Editing a minibinder against ribose-5-phosphate isomerase B

The target is bacterial ribose-5-phosphate isomerase B, an enzyme that interconverts ribose 5-phosphate and ribulose 5-phosphate. The site is a largely polar patch formed by a helix and nearby loops.

Target sequence: MKIAIGSDHGGYSLKEMIKEHLQSQGHELLDVGTHSLDSVDFPDYSAQVCQKLDVQEAELGILICGTGIGMSIAANKHKGIRAALVHDVYSAKMTRAHNNSNVLCMGARVIGDELAKMIVDTWLSTDFEGGRHQRRLDKLEGESC

Starting binder, 88 residues: HSVLEQILDFLDRVVRELGLSSEAQRLMRRAVREAYEEARGDTDMFVFLLRNKLQRVGGVSDNDIYSVYRQVGRLGVIAIKEDARRRQ

Here is the predicted structure of the unmutated complex.
Amino acid sequence: MKIAIGSDHGGYSLKEMIKEHLQSQGHELLDVGTHSLDSVDFPDYSAQVCQKLDVQEAELGILICGTGIGMSIAANKHKGIRAALVHDVYSAKMTRAHNNSNVLCMGARVIGDELAKMIVDTWLSTDFEGGRHQRRLDKLEGESC
Amino acid sequence: HSVLEQILDFLDRVVRELGLSSEAQRLMRRAVREAYEEARGDTDMFVFLLRNKLQRVGGVSDNDIYSVYRQVGRLGVIAIKEDARRRQ
Repeated sequence: MKIAIGSDHGGYSLKEMIKEHLQSQGHELLDVGTHSLDSVDFPDYSAQVCQKLDVQEAELGILICGTGIGMSIAANKHKGIRAALVHDVYSAKMTRAHNNSNVLCMGARVIGDELAKMIVDTWLSTDFEGGRHQRRLDKLEGESC
Repeated sequence: HSVLEQILDFLDRVVRELGLSSEAQRLMRRAVREAYEEARGDTDMFVFLLRNKLQRVGGVSDNDIYSVYRQVGRLGVIAIKEDARRRQ
């Protein structure tokens, strides 16, 4: 699967670990940065991940910062994006199953790397259930494109 | 056809399918041409510029702008990458 991944400097180390984890599973990672620990502005990387989804170069996106909150806020301002801030496995399942999230947001200062791996594995392996959940998304977004 | 002409021909089809005006078509063709030329073969820059320039086209709904952006952006990325591969 093609997955876009991005972080600011606070999420850099976790991003690299998640990228390696998913690559070992045969996924193709489109890493938009950041590429070092130098201070950067998180909205730039959120926008780049969302652009990969806009033009279908990636199917899903992952965004990491210190808390994940800034990434979630920035991504959700982007039309067509449903970003979920997730720090537990149950929420990872439910945001896919019920909310059809297409961007996962996590905080590197909130969770450790083993929990983060469990979260992304669950999120990637859970299918959207459709039905009444699709109707609710249609209300939220007005019109789907 | 050149890569730019391929992208513009596709844009014209999308504009027709959405029922957009001739003025919108002209403005959108300019936006696409500028994004393509300014990007100089960088597909990430093309998508970034396309989004920003199309959002400034007046008289078109946000949904129609988004639809043009996504479809033309996708076709443009494919066409630019194919051209780059042929030149290698």

The target presents Gln51, Lys52, Asp54 and Val55 on the helix, and Gln56, Glu57, His78, Lys79 and Gly80 in the loops. The binder faces them with its third and fourth helices. All structures and effects on binding described here come from computation, not experiment.

Each variant is compared with the parent sequence, the best design up to that point. Residues belong to the binder unless marked as the target's.

What do D44T and V47F do? In helix 3, Asp44 forms a salt bridge with target Lys52, and Val47 rests against target Gln51 and Val55.

Result: Computed binding goes down sharply, and no reliable binding arrangement emerges. The lost charge pair, crowding by the phenyl ring, or both may be responsible.

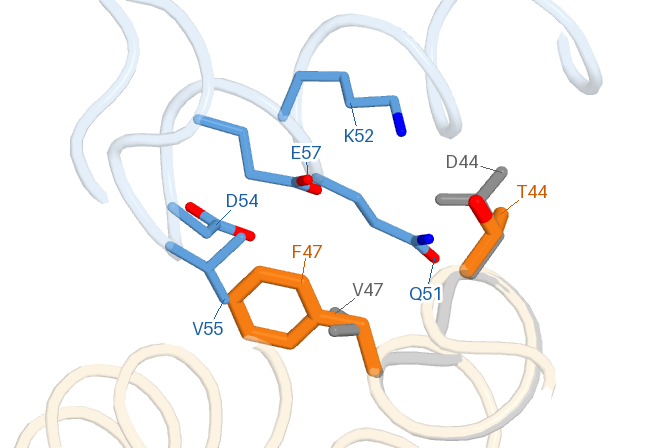
D44T and V47F are overlaid on the parent pose near target Gln51, Lys52 and Val55, with old side chains gray, new ones orange and target residues blue. Here and below, any dashes link polar atoms that lie close in one sampled model; the discussion ignores those that don't recur across predictions.

How do V47T, R51A and Y69N fare? Val47 touches target Gln51 and Val55, Arg51 lies against target His78, and Tyr69 in helix 4 packs against and hydrogen-bonds to target Asp54.

Result: Predicted affinity is far lower, and the binder's placement is uncertain. Shortening two side chains and making a third polar probably removes too much packing.

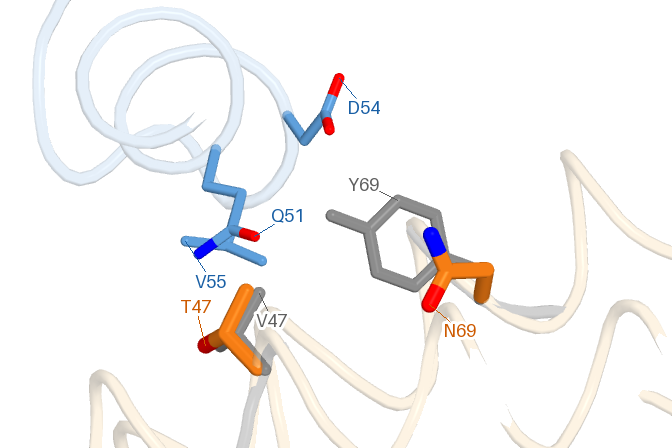
V47T and Y69N are overlaid on the parent pose beside target Gln51, Asp54 and Val55.

What follows from D44E and F48D? Asp44 pairs with target Lys52 but also sits near target Glu57, while Phe48 grazes target Gln51.

Result: The pair is predicted to weaken binding, with no dependable pose. A longer acid may fit the salt bridge poorly, and another negative charge may be unwelcome near the target's acids.

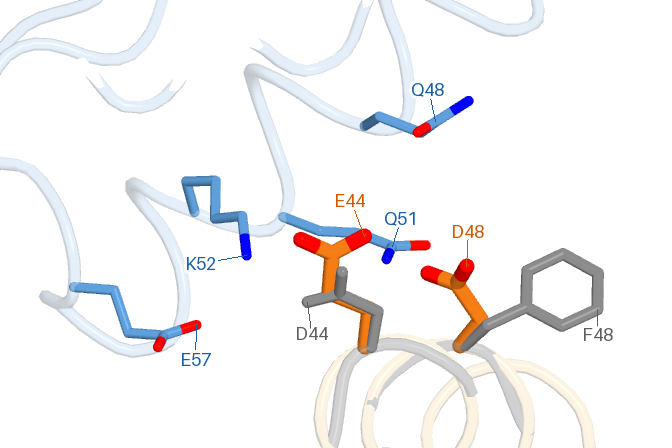
D44E and F48D are overlaid on the parent pose near target Gln51, Lys52 and Glu57.

What if D44Y and R51M remove two charges from helix 3? Asp44 meets target Lys52, and Arg51 meets target His78.

Result: Computed binding goes down steeply, and the binder cannot be placed with confidence. Tyrosine cannot form the salt bridge, which may explain part of the loss.

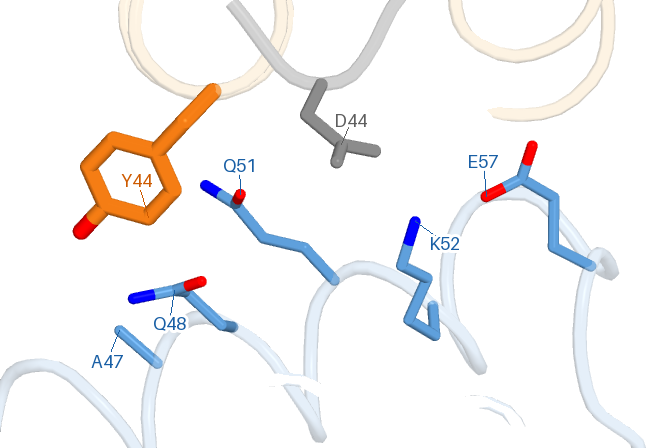
D44Y is shown with target Gln51, Lys52 and Glu57.

What comes of N52R and Y66H? Asn52 in helix 3 has no lasting target contact, while Tyr66 in helix 4 lies against target Lys79 and hydrogen-bonds to its backbone.

Result: Predicted affinity is much lower, without a trustworthy pose. A long, charged arginine might disturb helix 3, but this variant cannot separate the edits.

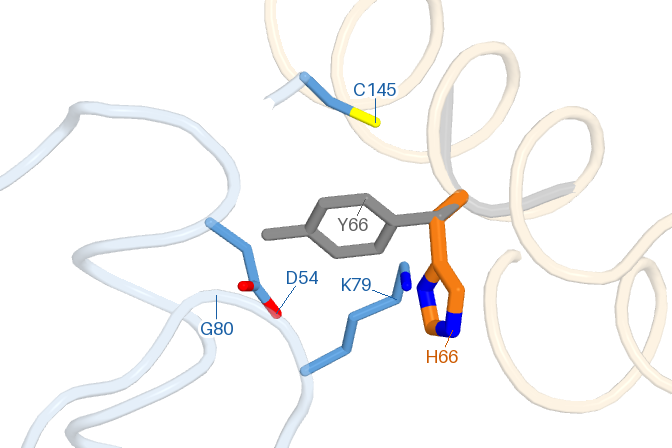
Y66H is overlaid on the parent pose near target Asp54, Lys79 and Gly80.

How about T43V and R70K? Thr43 in helix 3 makes no consistent target contact, and Arg70 in helix 4 hydrogen-bonds to the backbone of target Asp54.

Result: Computed binding is about the same, so the parent sequence stays. Lys70 now packs against target Asp54, and Tyr66 gains a hydrogen bond to that residue, perhaps offsetting the one lost.

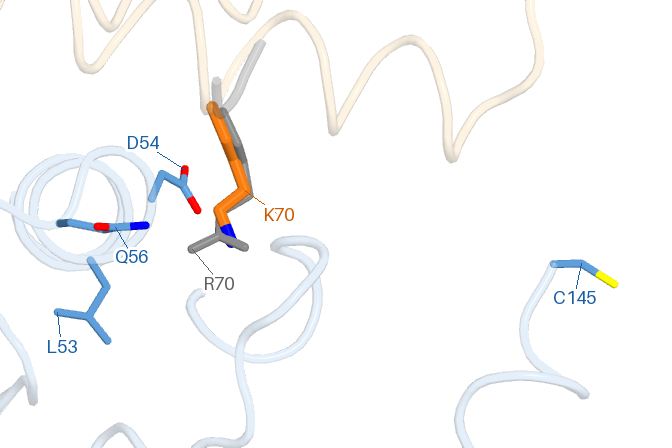
R70K appears beside target Asp54 and Gln56.

What do F48Y and Y66M change? Phe48 brushes target Gln51, and Tyr66 contacts target Lys79 through packing and a backbone hydrogen bond.

Result: Predicted affinity is essentially unchanged, and neither edit is kept. Tyr48 remains peripheral, and Met66 keeps the packing without the hydrogen bond. Arg70 may compensate, trading its bond to the backbone of target Asp54 for a salt bridge with that residue and a bond to the backbone of target Lys79.

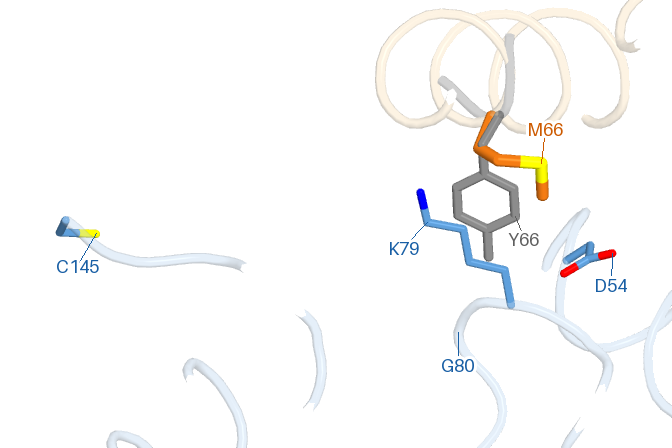
Y66M is shown with target Asp54, Lys79 and Gly80.

What happens with Y66W and K81M? Tyr66 lies against target Lys79, and Lys81, further along helix 4, forms a salt bridge with target Glu57.

Result: Computed binding goes down, leaving the pose uncertain. Methionine gives up the charge pair, and tryptophan may be too bulky beside the target loop.

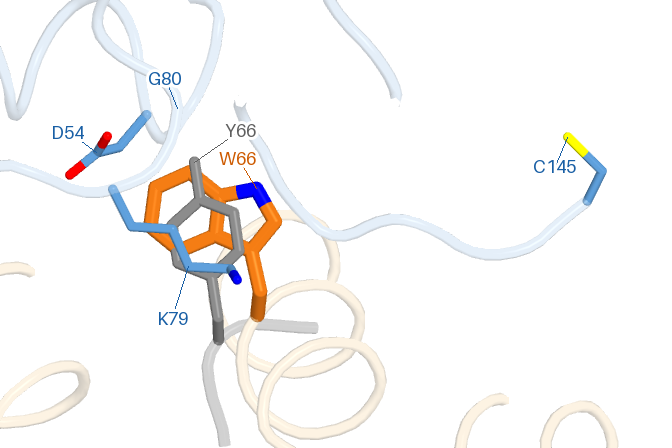
Y66W appears near target Asp54, Lys79 and Gly80.

How do Y66H and R70K behave together? Tyr66 and Arg70 hydrogen-bond to the backbones of target Lys79 and Asp54, respectively.

Result: Predicted affinity is higher, and this variant becomes the parent sequence. His66 packs against target Lys79 and Lys70 against target Asp54, without either backbone bond. The contacts do not explain the gain, though the smaller side chains may fit well together. The earlier loss with Y66H thus seems to depend on its companion edit or on retaining Arg70.

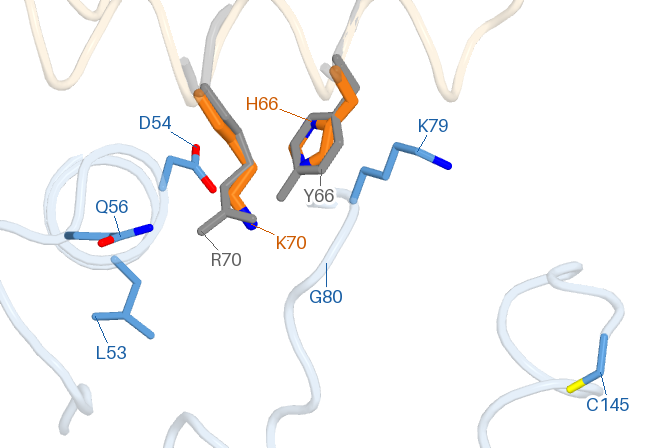
Y66H and R70K are shown with target Asp54, Gln56 and Lys79.

What is the effect of D44T, N63Q and K70Q? Asp44 pairs with target Lys52, Asn63 in helix 4 hydrogen-bonds to target Lys79, and Lys70 rests on target Asp54.

Result: These edits are predicted to weaken binding greatly, and no clear pose emerges. Losing the salt bridge is again a plausible cause, though three contacts change at once.

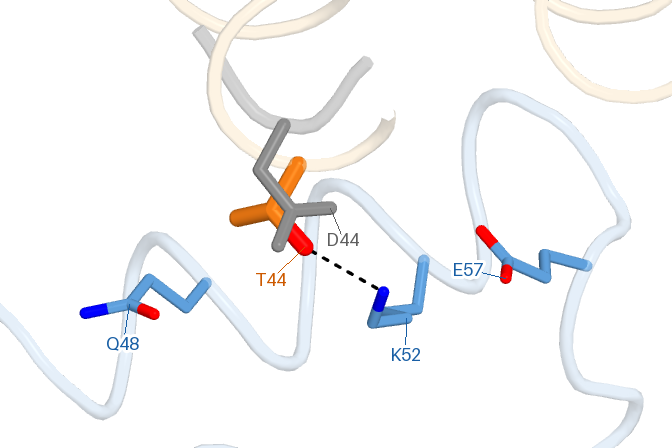
D44T appears with target Lys52 and Glu57.

What do V68S and L75A do? Val68 and Leu75 lie in helix 4, neither in regular contact with the target.

Result: Computed binding goes up, and both edits are carried forward. Neither new residue engages the target, but Phe48 now packs against target Gln51. A small shift in how the helices settle could be the reason.

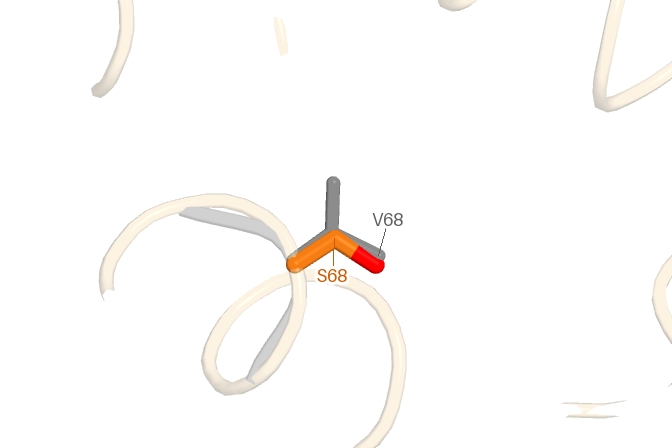
V68S is shown, with no target residue close enough to draw.

And what of N52A and L54F? Asn52 and Leu54, in helix 3, also lack persistent target contacts.

Result: The pair is predicted to strengthen binding and joins the parent sequence. Neither residue gains a target contact, so the cause is unclear. Alanine favors helices, and phenylalanine may improve the binder's internal packing.

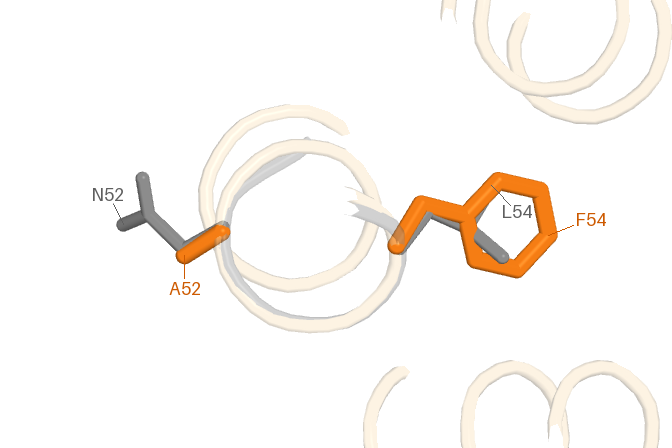
N52A and L54F are shown, with no target residue within drawing range.

How do F48E and K81F fare? Phe48 only skims target Gln51 in this parent sequence, and Lys81 pairs with target Glu57.

Result: Predicted affinity is far lower, with no reliable placement. As with K81M, a salt bridge is forfeited, and the new acid at position 48 may add to the cost.

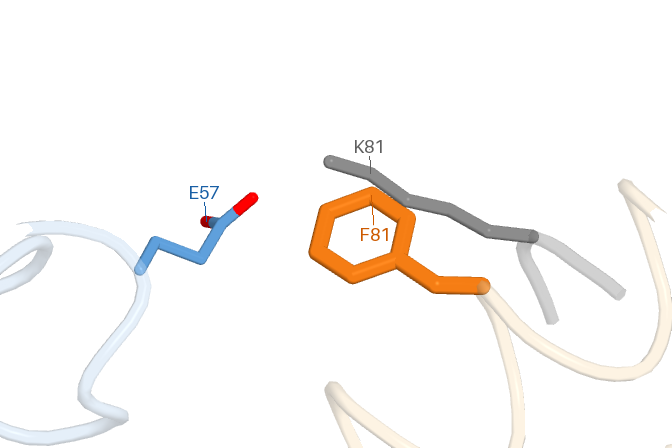
K81F is overlaid on the parent pose beside target Glu57.

What follows from F10K, F48S and S67E? Phe48 lightly touches target Gln51, while Phe10 in helix 1 and Ser67 in helix 4 have no stable target contact.

Result: Computed binding goes up, and all three edits are kept. Ser48 still just brushes target Gln51, and the other two gain no contacts. The interface offers no clear explanation, but position 48 evidently does not need a ring.

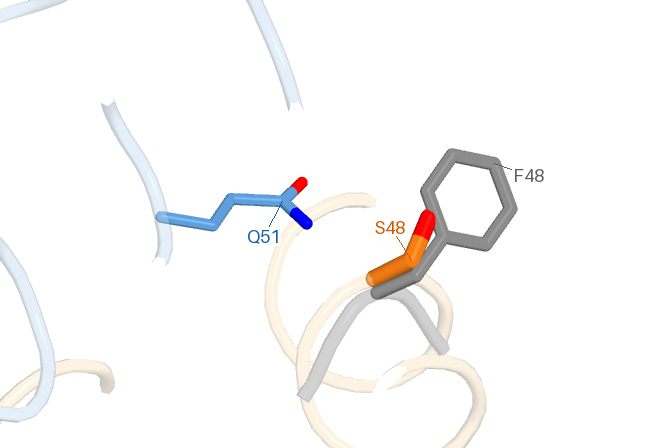
F48S appears beside target Gln51.

What happens with H66E and Y69H? His66 now hydrogen-bonds to the backbone of target Lys79 as well as packing against it, and Tyr69 packs against and bonds to target Asp54.

Result: Computed binding goes down heavily, and the pose is unresolved. Glutamate may be repelled by target Asp54, and histidine may lack the reach of tyrosine's hydroxyl.

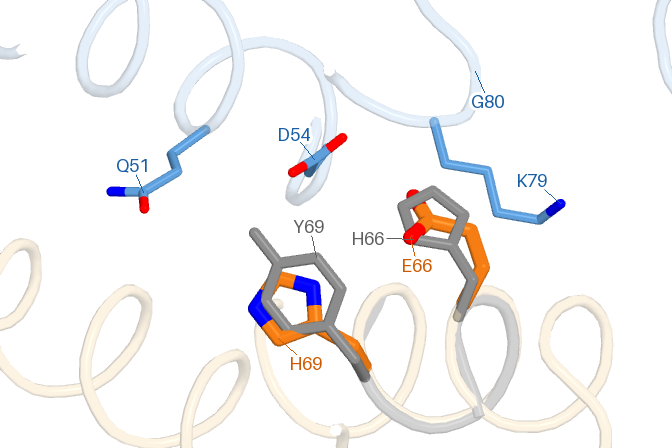
H66E and Y69H are overlaid on the parent pose near target Asp54 and Lys79.

What if S48T is combined with H66Y, which restores the starting tyrosine? Ser48 grazes target Gln51, and His66 contacts target Lys79.

Result: Predicted affinity is much lower. Yet Thr48 hydrogen-bonds to target Gln51, and Arg74 gains a bond to the backbone of target Gln56. Tyr66 packs against target Asp54, Lys79 and Gly80, bonding to the aspartate and the lysine's backbone. These added contacts do not explain the loss, and they show that a busier interface need not rank higher.

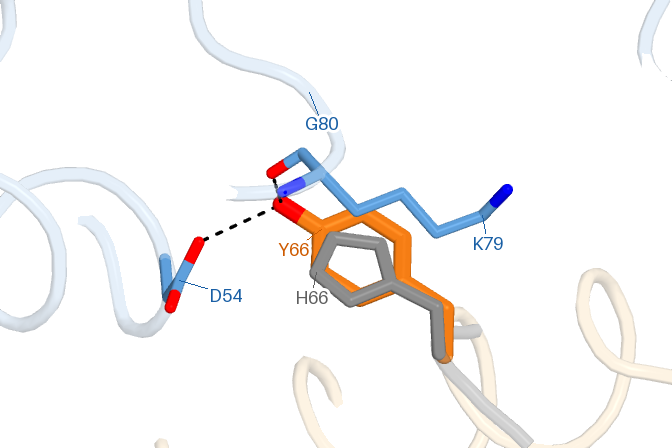
H66Y is shown with target Asp54, Lys79 and Gly80.

What do R51Y and H66Q change? Arg51 now both packs against and hydrogen-bonds to target His78, while His66 packs against target Lys79 and bonds to its backbone.

Result: The edits are predicted to weaken binding substantially. Both new residues keep the packing but lose the hydrogen bond, suggesting that polar geometry matters at one or both positions.

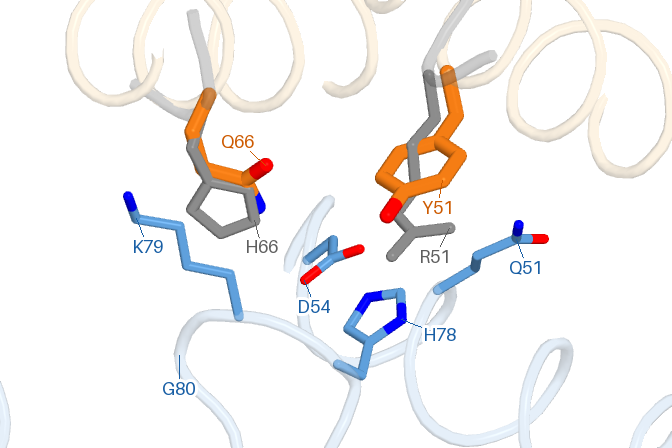
R51Y and H66Q appear with target Asp54, His78 and Lys79.

How about S48L and H66D? Ser48 sits at the fringe of target Gln51, and His66 bonds to the backbone of target Lys79.

Result: Computed binding goes down sharply. Leu48 makes little contact, and Asp66 packs against target Lys79 without the backbone bond, which Lys70 picks up. As with glutamate here, repulsion from target Asp54 may outweigh attraction to the target lysine.

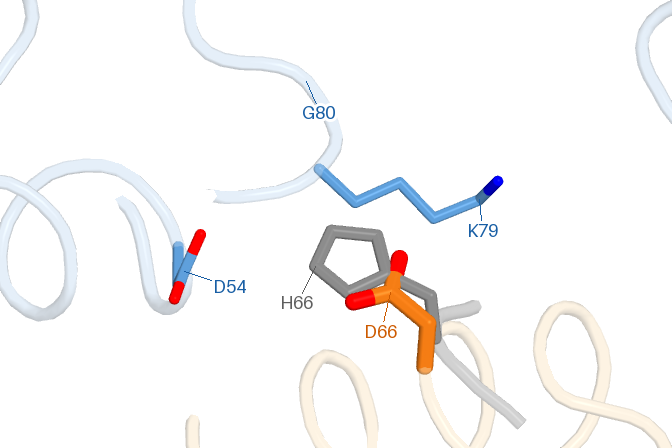
H66D is shown near target Asp54, Lys79 and Gly80.

What comes of D44E and Y69Q? Asp44 pairs with target Lys52, and Tyr69 lies against target Asp54 with a hydrogen bond.

Result: Predicted affinity is far lower, and no convincing pose is found. Charge and hydrogen-bonding ability are preserved, so side-chain length or shape probably matters at one or both positions.

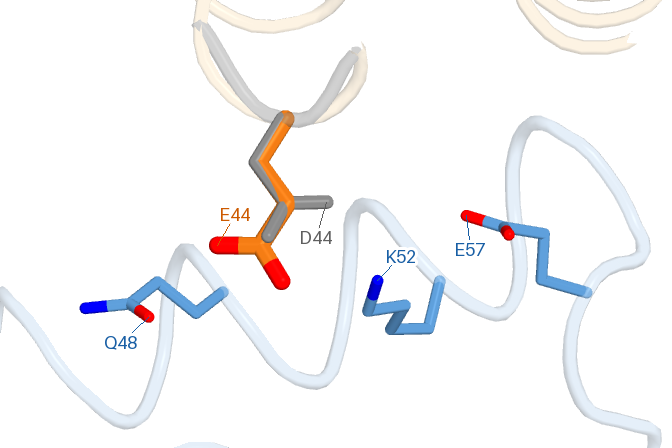
D44E is overlaid on the parent pose near target Lys52 and Glu57.

The best design overall carries F10K, F48S, N52A, L54F, Y66H, S67E, V68S, R70K and L75A. Its predicted affinity is far higher than that of the starting binder, and its interface is modelled with confidence.

Final sequence: HSVLEQILDKLDRVVRELGLSSEAQRLMRRAVREAYEEARGDTDMFVSLLRAKFQRVGGVSDNDIHESYKQVGRAGVIAIKEDARRRQ

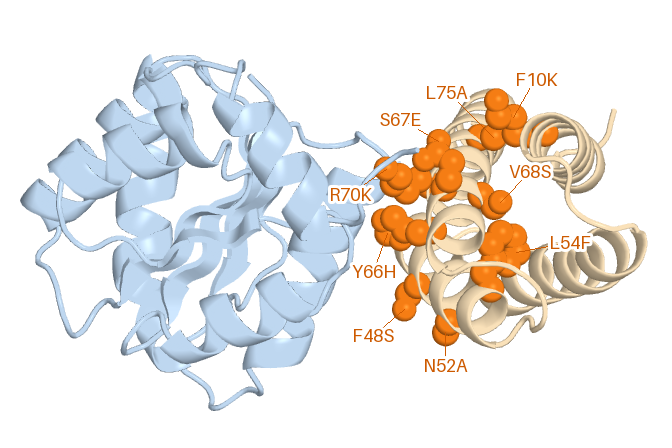
The final complex shows the target in pale blue and the binder in pale orange, with side chains that differ from the start as orange spheres.

The predictions favor a binder with two complementary charges: a short acid, Asp44, for target Lys52, and a base, Lys81, for target Glu57. In helix 3, compact Val47 covers target Gln51 and Val55, and Arg51 bonds to target His78. In helix 4, Asn63 bonds to target Lys79, and Tyr69 offers a ring and a hydroxyl to target Asp54. Every variant altering these residues has lower predicted affinity, although none tests an edit alone. Arg74, against target Val55 and Gln56, and Val77, against target Glu57, complete the conserved contacts but are untested.

Beside target Lys79 and Asp54, the predictions prefer His66 paired with Lys70. They accept a small serine at position 48 and reward some edits away from the interface, possibly through the binder's own fold. They disfavor variants that disrupt either salt bridge, put an acid at position 48 or 66, shorten Tyr69, or replace His66 once Lys70 is in place.